# Reading a nanobody interface with a GIY-YIG domain protein

The target is a GIY-YIG domain-containing protein from Halanaerobium saccharolyticum, possibly just one domain of it. The binding site centers on a helix, with neighboring strands and loops contributing.

Target sequence: MNTIKIGNKTFEEWQEQWIEIGEYKNIDFSKYNKNIGIYKIILDKKVVYIGRATEYDNGGFRKRLSDYTRKSESARSYNSGKKLKQNIKNADIEIIIVGNDLAAVEITKRLEHLMIAIHWPKWNRN

Starting nanobody: QVQLQESGGGSVQAGGSLKLSCAASGRESRFYFMGWFRQAPGQDREFVATILWDGFTIYADSVKGRFTISRDNAKNTGYLQMNSLKPEDTAVYYCAAVLEGSSSSGPSRFYWGQGTQVTVSS

Predicted structure:
Amino acid sequence: MNTIKIGNKTFEEWQEQWIEIGEYKNIDFSKYNKNIGIYKIILDKKVVYIGRATEYDNGGFRKRLSDYTRKSESARSYNSGKKLKQNIKNADIEIIIVGNDLAAVEITKRLEHLMIAIHWPKWNRN
Amino acid sequence: QVQLQESGGGSVQAGGSLKLSCAASGRESRFYFMGWFRQAPGQDREFVATILWDGFTIYADSVKGRFTISRDNAKNTGYLQMNSLKPEDTAVYYCAAVLEGSSSSGPSRFYWGQGTQVTVSS
Repeated sequence: MNTIKIGNKTFEEWQEQWIEIGEYKNIDFSKYNKNIGIYKIILDKKVVYIGRATEYDNGGFRKRLSDYTRKSESARSYNSGKKLKQNIKNADIEIIIVGNDLAAVEITKRLEHLMIAIHWPKWNRN
Repeated sequence: QVQLQESGGGSVQAGGSLKLSCAASGRESRFYFMGWFRQAPGQDREFVATILWDGFTIYADSVKGRFTISRDNAKNTGYLQMNSLKPEDTAVYYCAAVLEGSSSSGPSRFYWGQGTQVTVSS
């Protein structure tokens, strides 16, 4: 157990903050327009990808997550983006809301890296 | 091109110790994140330990109290001190890193070493 804090919580306390927001195709992302944090994408009860939303003034989670299914947008042209675009509609999504300001961005980046390390999701491996 | 090179693997009897090293070369950036993963025969690769640039560390439960991760920023090198080794620690150990100045707007990109074998005999 690590007692050192990331922002105002230990890493273990952050792991308790995951919120199940449902199956991707059914989510109303507009609820999360200014929120930033990390998300995990779950297929067949396995975590397949972890990412971050850090643009608190430009759509937050709404923009980041909705972009996976945009037709012509190729911001996610790397291999994991292609796999997510093909599979995400039926995936379960969980998020950790970290905040809605600049101070929360660094916390979000730390959490993303640590969660990728411990879950080792197959689509974060390149 | 960034390259990571592990060293320090080998064979040891149960209860013994080994110290692994991971050196980054090429772009010569500081580790933003460095970690150790391992893969036993027939198993998926699993997390062992990680250290961030500011010294924050996390360990897998199976190694807590036995393994210590550290870093030397001047040498751009990470270390894994492994004490009280058990046969179940037998695996190929991989260093992984995210370096300062790597992808800042896209998904995190991990750089991987080629692995170093650790064998613990009973």

Nothing here has been made or measured, so every structure and outcome is a prediction. Numbering runs sequentially along each chain rather than by an antibody scheme.

At the start, the nanobody's CDR1 lies against target His113, CDR2 reaches target Phe11, Arg110 and Leu114, and CDR3 meets target Arg52, Tyr78 and Ile116. Framework residues cover target Ala117 and Trp120. Each candidate changes the nanobody and is compared with the working design, the best so far.

## Phenylalanine 56 to arginine, isoleucine 58 to tryptophan

Q: What do these CDR2 substitutions do together?

A: They are predicted to be very harmful. Binder Phe56 originally packs against target Ile4, Ile6 and Leu114, and binder Ile58 against target Phe11 and Leu114. The candidate cannot be placed reliably. Charge and extra bulk may disrupt this oily patch, but their effects cannot be separated here.

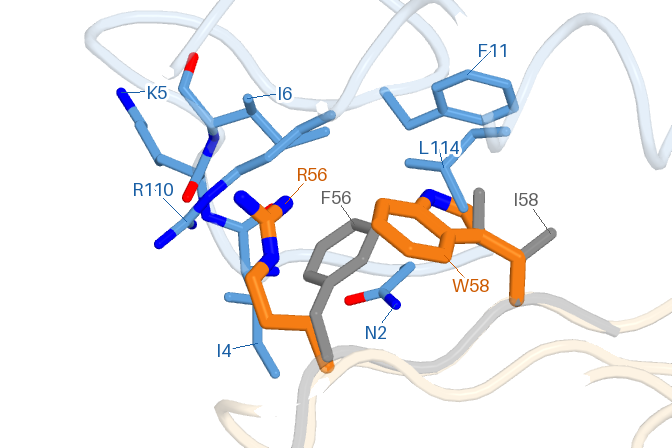
Phenylalanine 56 to arginine and isoleucine 58 to tryptophan, overlaid on the earlier pose near target Ile4, Ile6, Phe11 and Leu114, with old side chains gray, new ones orange and target residues blue. In every panel, a dashed line is a polar contact in that particular model; only those that persist from model to model count as bonds in the text.

## Isoleucine 58 to threonine, serine 108 to threonine

Q: How do threonines fare in CDR2 and CDR3?

A: The pair comes out behind in the prediction. Binder Ile58 has nonpolar contacts to lose, and binder Ser108 has hydrogen bonds to target Arg52, Glu112 and His113. With no dependable pose for the candidate, neither substitution can be singled out.

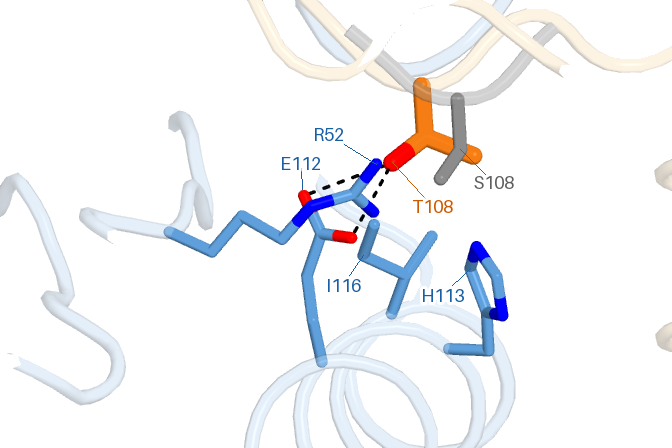
Serine 108 to threonine, with target Arg52, Glu112, His113 and Ile116.

## Isoleucine 58 to leucine

Q: Does moving a side-chain branch matter in CDR2?

A: Yes, it is a predicted gain, and Leu58 joins the working design. Like isoleucine, it rests on target Phe11 and Leu114. The unchanged partners leave the gain unexplained, though leucine's shape may fit them better.

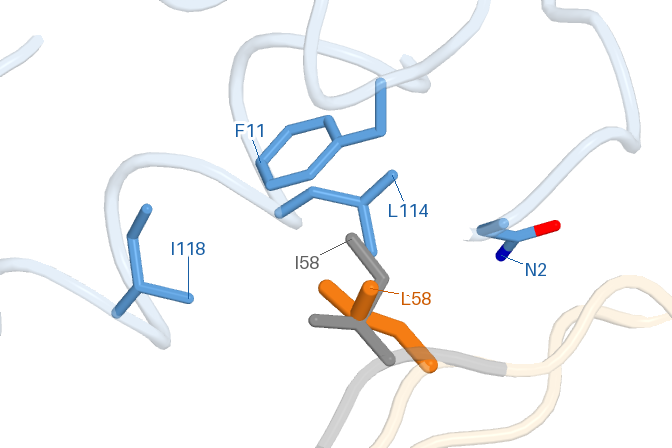
Isoleucine 58 to leucine, with target Phe11, Leu114 and Ile118.

## Aspartate 54 to tryptophan

Q: What happens when an aromatic ring replaces this CDR2 acid?

A: The substitution is predicted to weaken binding. Binder Asp54 forms a salt bridge with target Arg110, whereas tryptophan only leans against it. Binder Leu58 also trades target Leu114 for Ile118. The added packing apparently cannot repay the lost charge pairing.

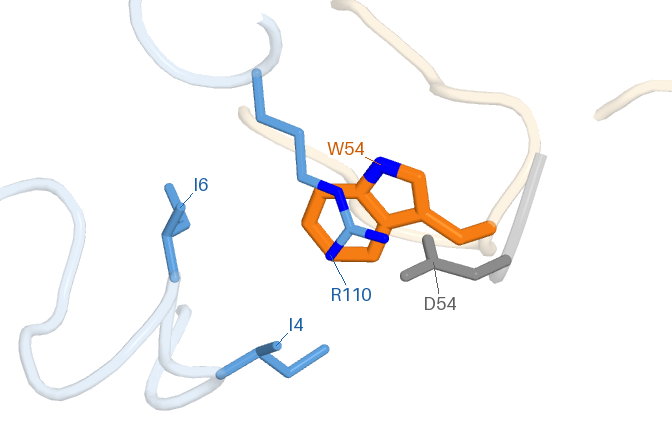
Aspartate 54 to tryptophan, with target Ile4, Ile6 and Arg110.

## Serine 108 to glutamate

Q: Does a negative charge suit this CDR3 position?

A: No, it is expected to reduce affinity. Glutamate makes a salt bridge with target Arg52 but gives up serine's hydrogen bonds to target Glu112 and His113. Placing an acid near Glu112 may add repulsion.

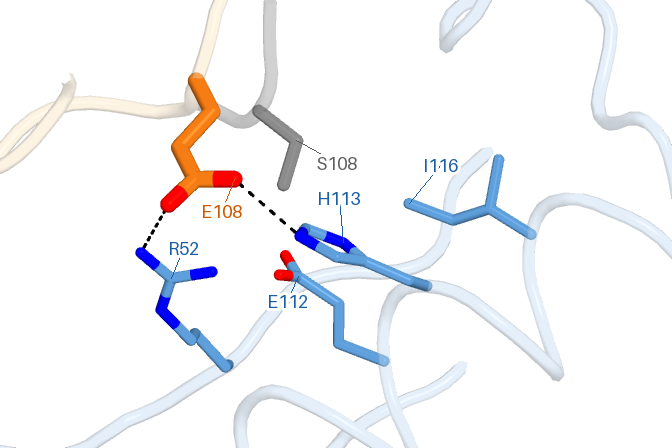
Serine 108 to glutamate, with target Arg52, Glu112 and His113.

## Serine 105 to asparagine

Q: What does a larger polar residue do here in CDR3?

A: It is predicted to be harmless but no improvement, so serine stays. Binder Ser105 makes a backbone hydrogen bond to target Arg64, while asparagine touches and hydrogen-bonds to target Glu55 instead. The exchange seems about even.

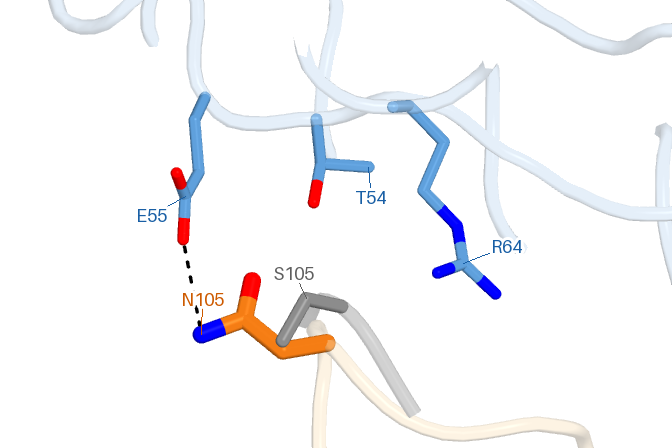
Serine 105 to asparagine, with target Glu55 and Arg64.

## Phenylalanine 33 to alanine, phenylalanine 56 to tyrosine

Q: What follows from trimming a CDR1 ring and adding a hydroxyl in CDR2?

A: The pair is predicted to strengthen binding, and both enter the working design. Binder Phe33 covers target His113 and Ala117, whereas alanine only grazes His113. Binder Tyr56 keeps the packing on target Ile4, Ile6 and Leu114 and adds a hydrogen bond to target Asn2. Binder Thr50 now reaches target Ala117, suggesting that the surfaces settle differently. Either substitution, or both, could be responsible.

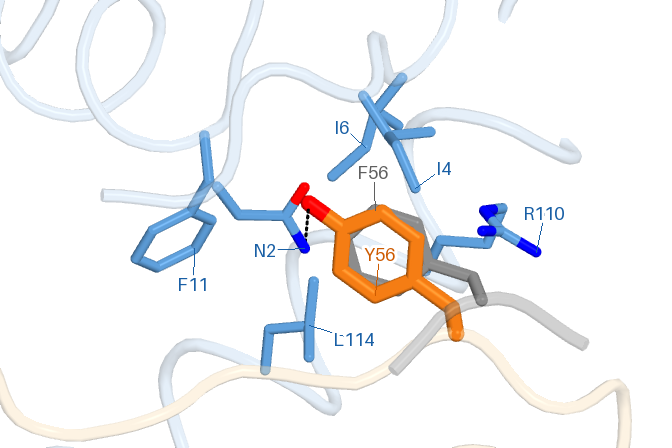
Phenylalanine 56 to tyrosine, with target Asn2, Ile4, Ile6 and Leu114.

## Serine 108 to proline

Q: How does a rigid ring compare with serine in CDR3?

A: Proline comes out ahead in the prediction and is carried forward. Serine's hydrogen bonds to target Arg52, Glu112 and Asn124 give way to packing against target Glu112 and Ile116. In CDR1, binder Tyr32 moves from target His113 to Lys109 and hydrogen-bonds to the backbone of target Arg110, while binder Ala33 settles on His113. Proline restricts backbone motion, so it may hold the loop in a favorable shape.

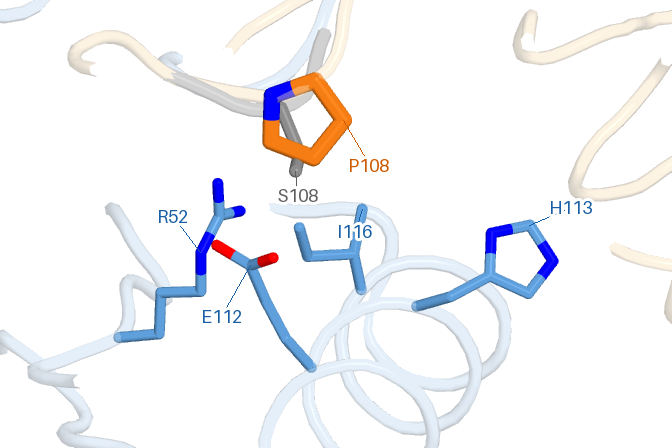
Serine 108 to proline, with target Arg52, Glu112, His113 and Ile116.

## Valine 98 to leucine

Q: What does an extra carbon do at the base of CDR3?

A: It brings a large predicted loss. Leucine keeps valine's contact with target His113 and adds target Ile116, but the nanobody shifts. Binder Tyr32 loses its hydrogen bond to target Arg110, and binder Pro107 leaves target Tyr78. The longer side chain probably crowds the helix.

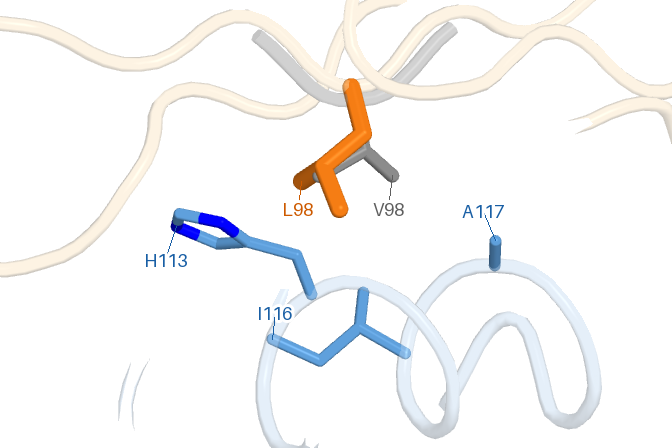
Valine 98 to leucine, superimposed beside target His113, Ile116 and Ala117.

## Serine 104 to aspartate

Q: How does an acid fare midway along CDR3?

A: The prediction is essentially unchanged, and serine remains. Serine only brushes target Arg52, whereas aspartate makes a backbone hydrogen bond to it and a salt bridge with target Lys109. Binder Tyr32 loses its packing on that lysine, which may cancel the benefit.

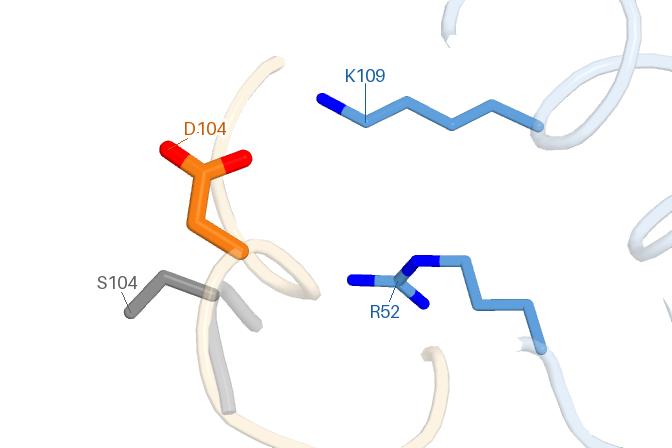
Serine 104 to aspartate, with target Arg52 and Lys109.

## Leucine 99 to glycine

Q: What happens when this CDR3 side chain is removed?

A: Affinity is expected to fall sharply. Neither residue steadily touches the target, yet the pose changes, and binder Tyr32 and Ala33 lose their contacts with target Lys109, Arg110 and His113. Leucine may support the nanobody's own loops, which flexible glycine would do poorly.

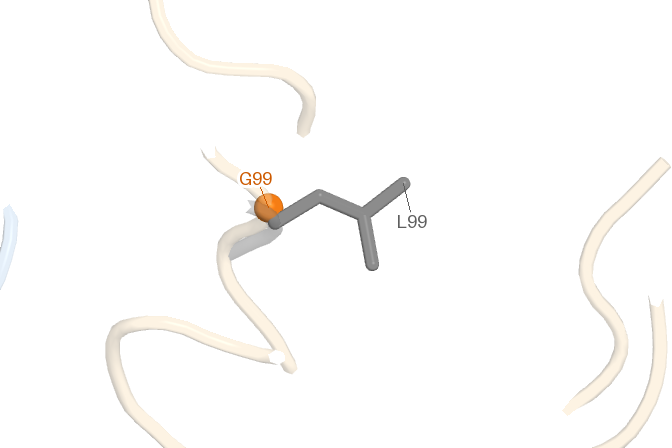
Leucine 99 to glycine, superimposed, with no target residue close enough to draw.

## Glycine 101 to serine

Q: Does adding a small side chain to CDR3 matter?

A: It is predicted to be neutral and is not kept. Glycine has no lasting target contact, and serine merely skims target Arg52, probably too lightly to contribute.

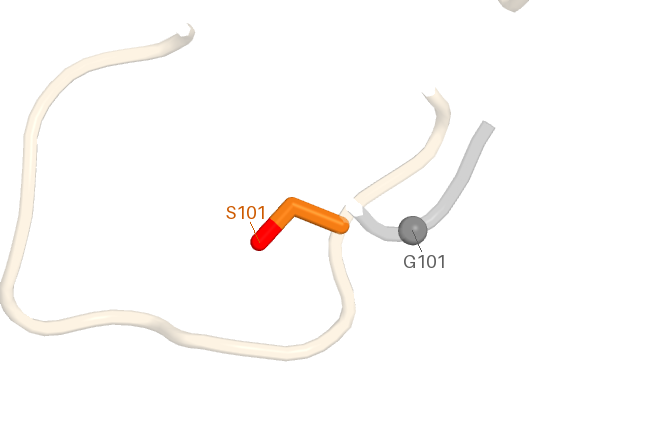
Glycine 101 to serine, with no target residue close enough to draw.

## Proline 107 to leucine

Q: How does leucine compare with this CDR3 proline?

A: It is predicted to be harmful. Leucine retains the contact with target Tyr78 and also reaches target Tyr49, but neighboring binder Pro108 comes away from target Glu112. The loop may need proline's stiffness more than additional contact.

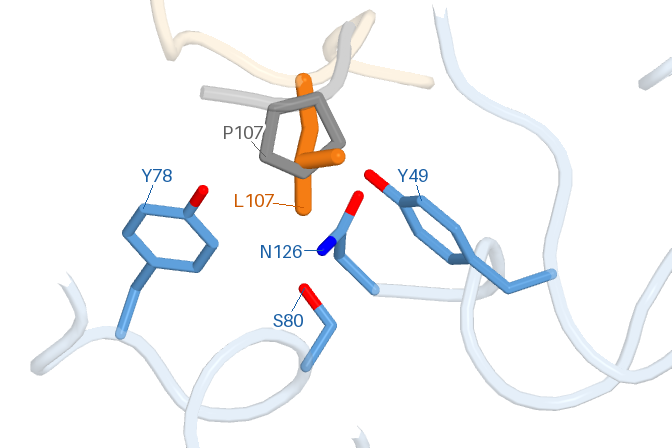
Proline 107 to leucine, with target Tyr49 and Tyr78.

## Tyrosine 56 to arginine

Q: What does arginine alone do at this CDR2 position?

A: It is predicted to weaken binding greatly. Tyrosine's packing on target Ile4, Ile6 and Leu114 disappears. In a displaced pose, arginine lies against target Phe11 and forms a salt bridge with target Glu12, while binder Arg45 approaches the like charge of target Arg125. The nonpolar patch seems to favor an aromatic ring over a charged chain.

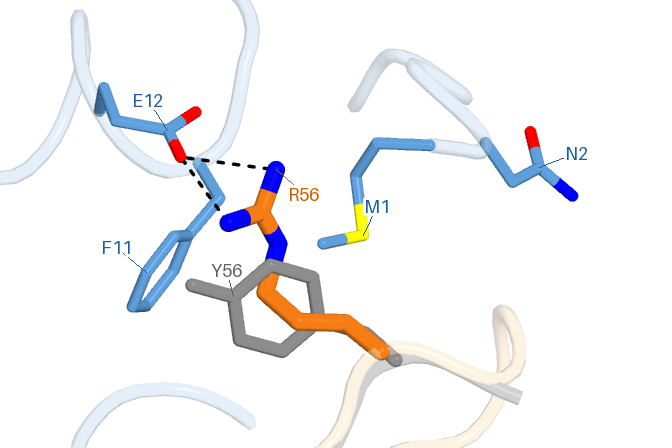
Tyrosine 56 to arginine, superimposed beside target Asn2, Phe11 and Glu12.

## Valine 98 to leucine, serine 104 to aspartate

Q: How do these CDR3 substitutions behave in combination?

A: They come out far behind in the prediction. Binder Leu98 touches target His113, as valine does, and binder Asp104 gains the salt bridge with target Lys109. Binder Tyr32 again loses its hydrogen bond to target Arg110. Given the separate results, leucine is the likely cause.

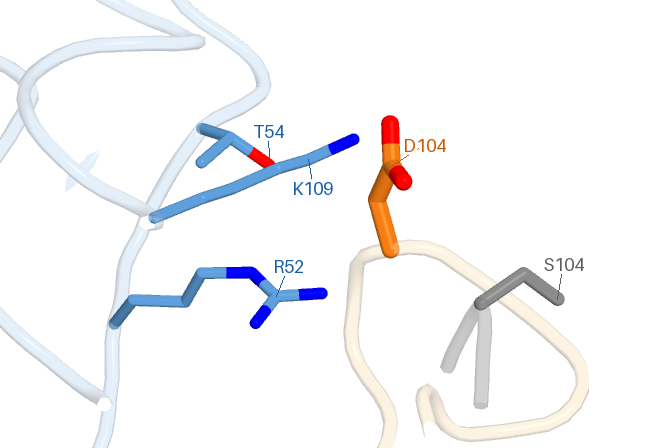
Serine 104 to aspartate, with target Arg52, Thr54 and Lys109.

## Leucine 58 to lysine

Q: What does a positive charge do at this CDR2 position?

A: It is expected to reduce affinity severely. Lysine abandons leucine's partners, target Phe11 and Leu114, to lie against target Ile118 and hydrogen-bond to its backbone. The nanobody moves, pulling binder Phe37 off target Ala117. Burying a charge on the original oily surface is probably too costly.

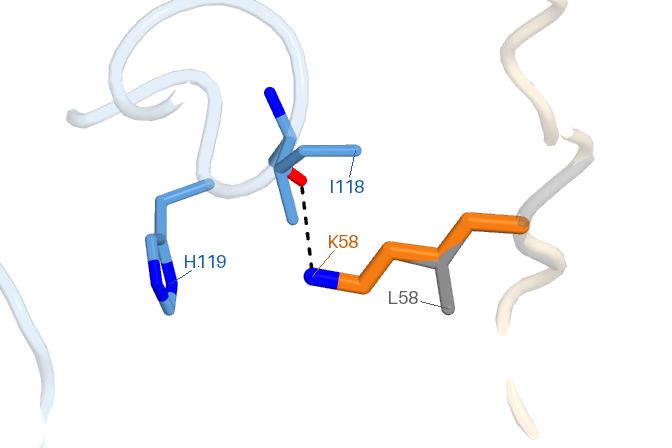
Leucine 58 to lysine, superimposed beside target Ile118 and His119.

## Tryptophan 53 to glutamine, proline 108 to valine

Q: What is the joint effect of these CDR2 and CDR3 substitutions?

A: The predicted loss is large. Binder Trp53 lightly touches target Arg110, while glutamine has no stable partner. Valine keeps proline's packing on target Glu112 and Ile116, adding His113 and a backbone hydrogen bond to target Asn124. However, the pose shifts and binder Tyr32 leaves target Lys109 and Arg110. Either substitution might alter loop shape.

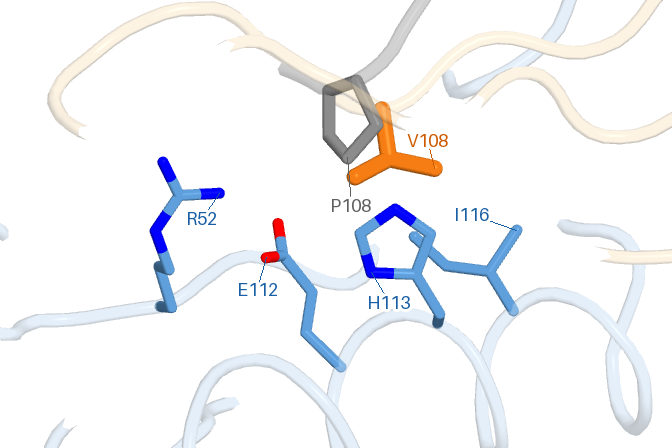
Proline 108 to valine, with target Glu112, His113 and Ile116.

## Tyrosine 32 to phenylalanine

Q: What does removing a CDR1 hydroxyl do?

A: It is predicted to be highly harmful. Tyrosine rests on target Lys109 and hydrogen-bonds to the backbone of target Arg110. Phenylalanine lies on target His113 and Leu114 instead, and the nanobody shifts, taking binder Phe37 and Phe47 off target Ala117. The hydroxyl appears to help fix the whole orientation.

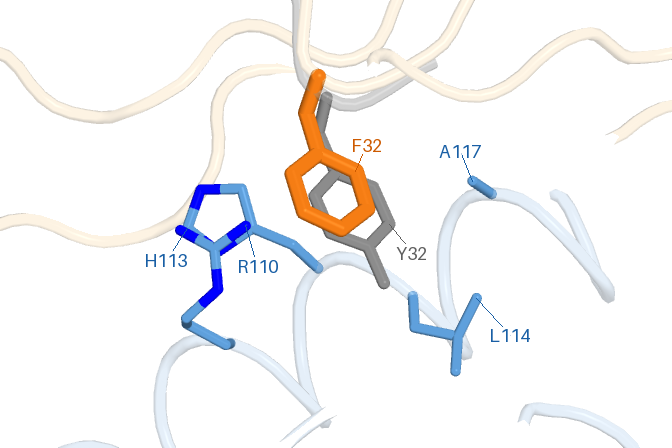
Tyrosine 32 to phenylalanine, superimposed beside target Arg110, His113 and Leu114.

## The resulting design

The best design carries Ala33, Tyr56, Leu58 and Pro108. It comes out far ahead of the starting nanobody in the prediction, with a confidently modelled interface.

Final sequence: QVQLQESGGGSVQAGGSLKLSCAASGRESRFYAMGWFRQAPGQDREFVATILWDGYTLYADSVKGRFTISRDNAKNTGYLQMNSLKPEDTAVYYCAAVLEGSSSSGPPRFYWGQGTQVTVSS

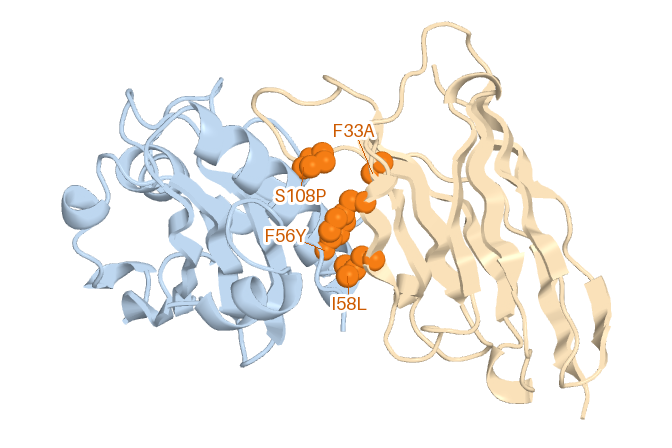
The final complex, with the target pale blue, the binder pale orange and side chains that differ from the start as orange spheres.

## What this target wants from a binder

The predictions favor nonpolar cover for target Ile4, Ile6, Phe11 and Leu114, supplied by an aromatic ring at binder position 56 and leucine at 58. Around target Arg110, they favor Asp54 for its salt bridge and Tyr32 for its hydrogen bond. Compact Ala33 and Val98 sit against target His113, though alanine is never assessed alone. Prolines at binder positions 107 and 108 suit target Tyr78, Glu112 and Ile116. The binder's aromatic Phe37, Phe47, Phe110 and Trp112, never varied here, cover the stretch from target Ile116 to Trp120.

The predictions argue against positive charge at binder positions 56 and 58, an acid at 108, extra bulk at 98, and glycine in place of Leu99. The polar substitutions at 101, 104 and 105 make little difference. Overall, they favor preserving loop shape and orientation over adding contacts that disturb them.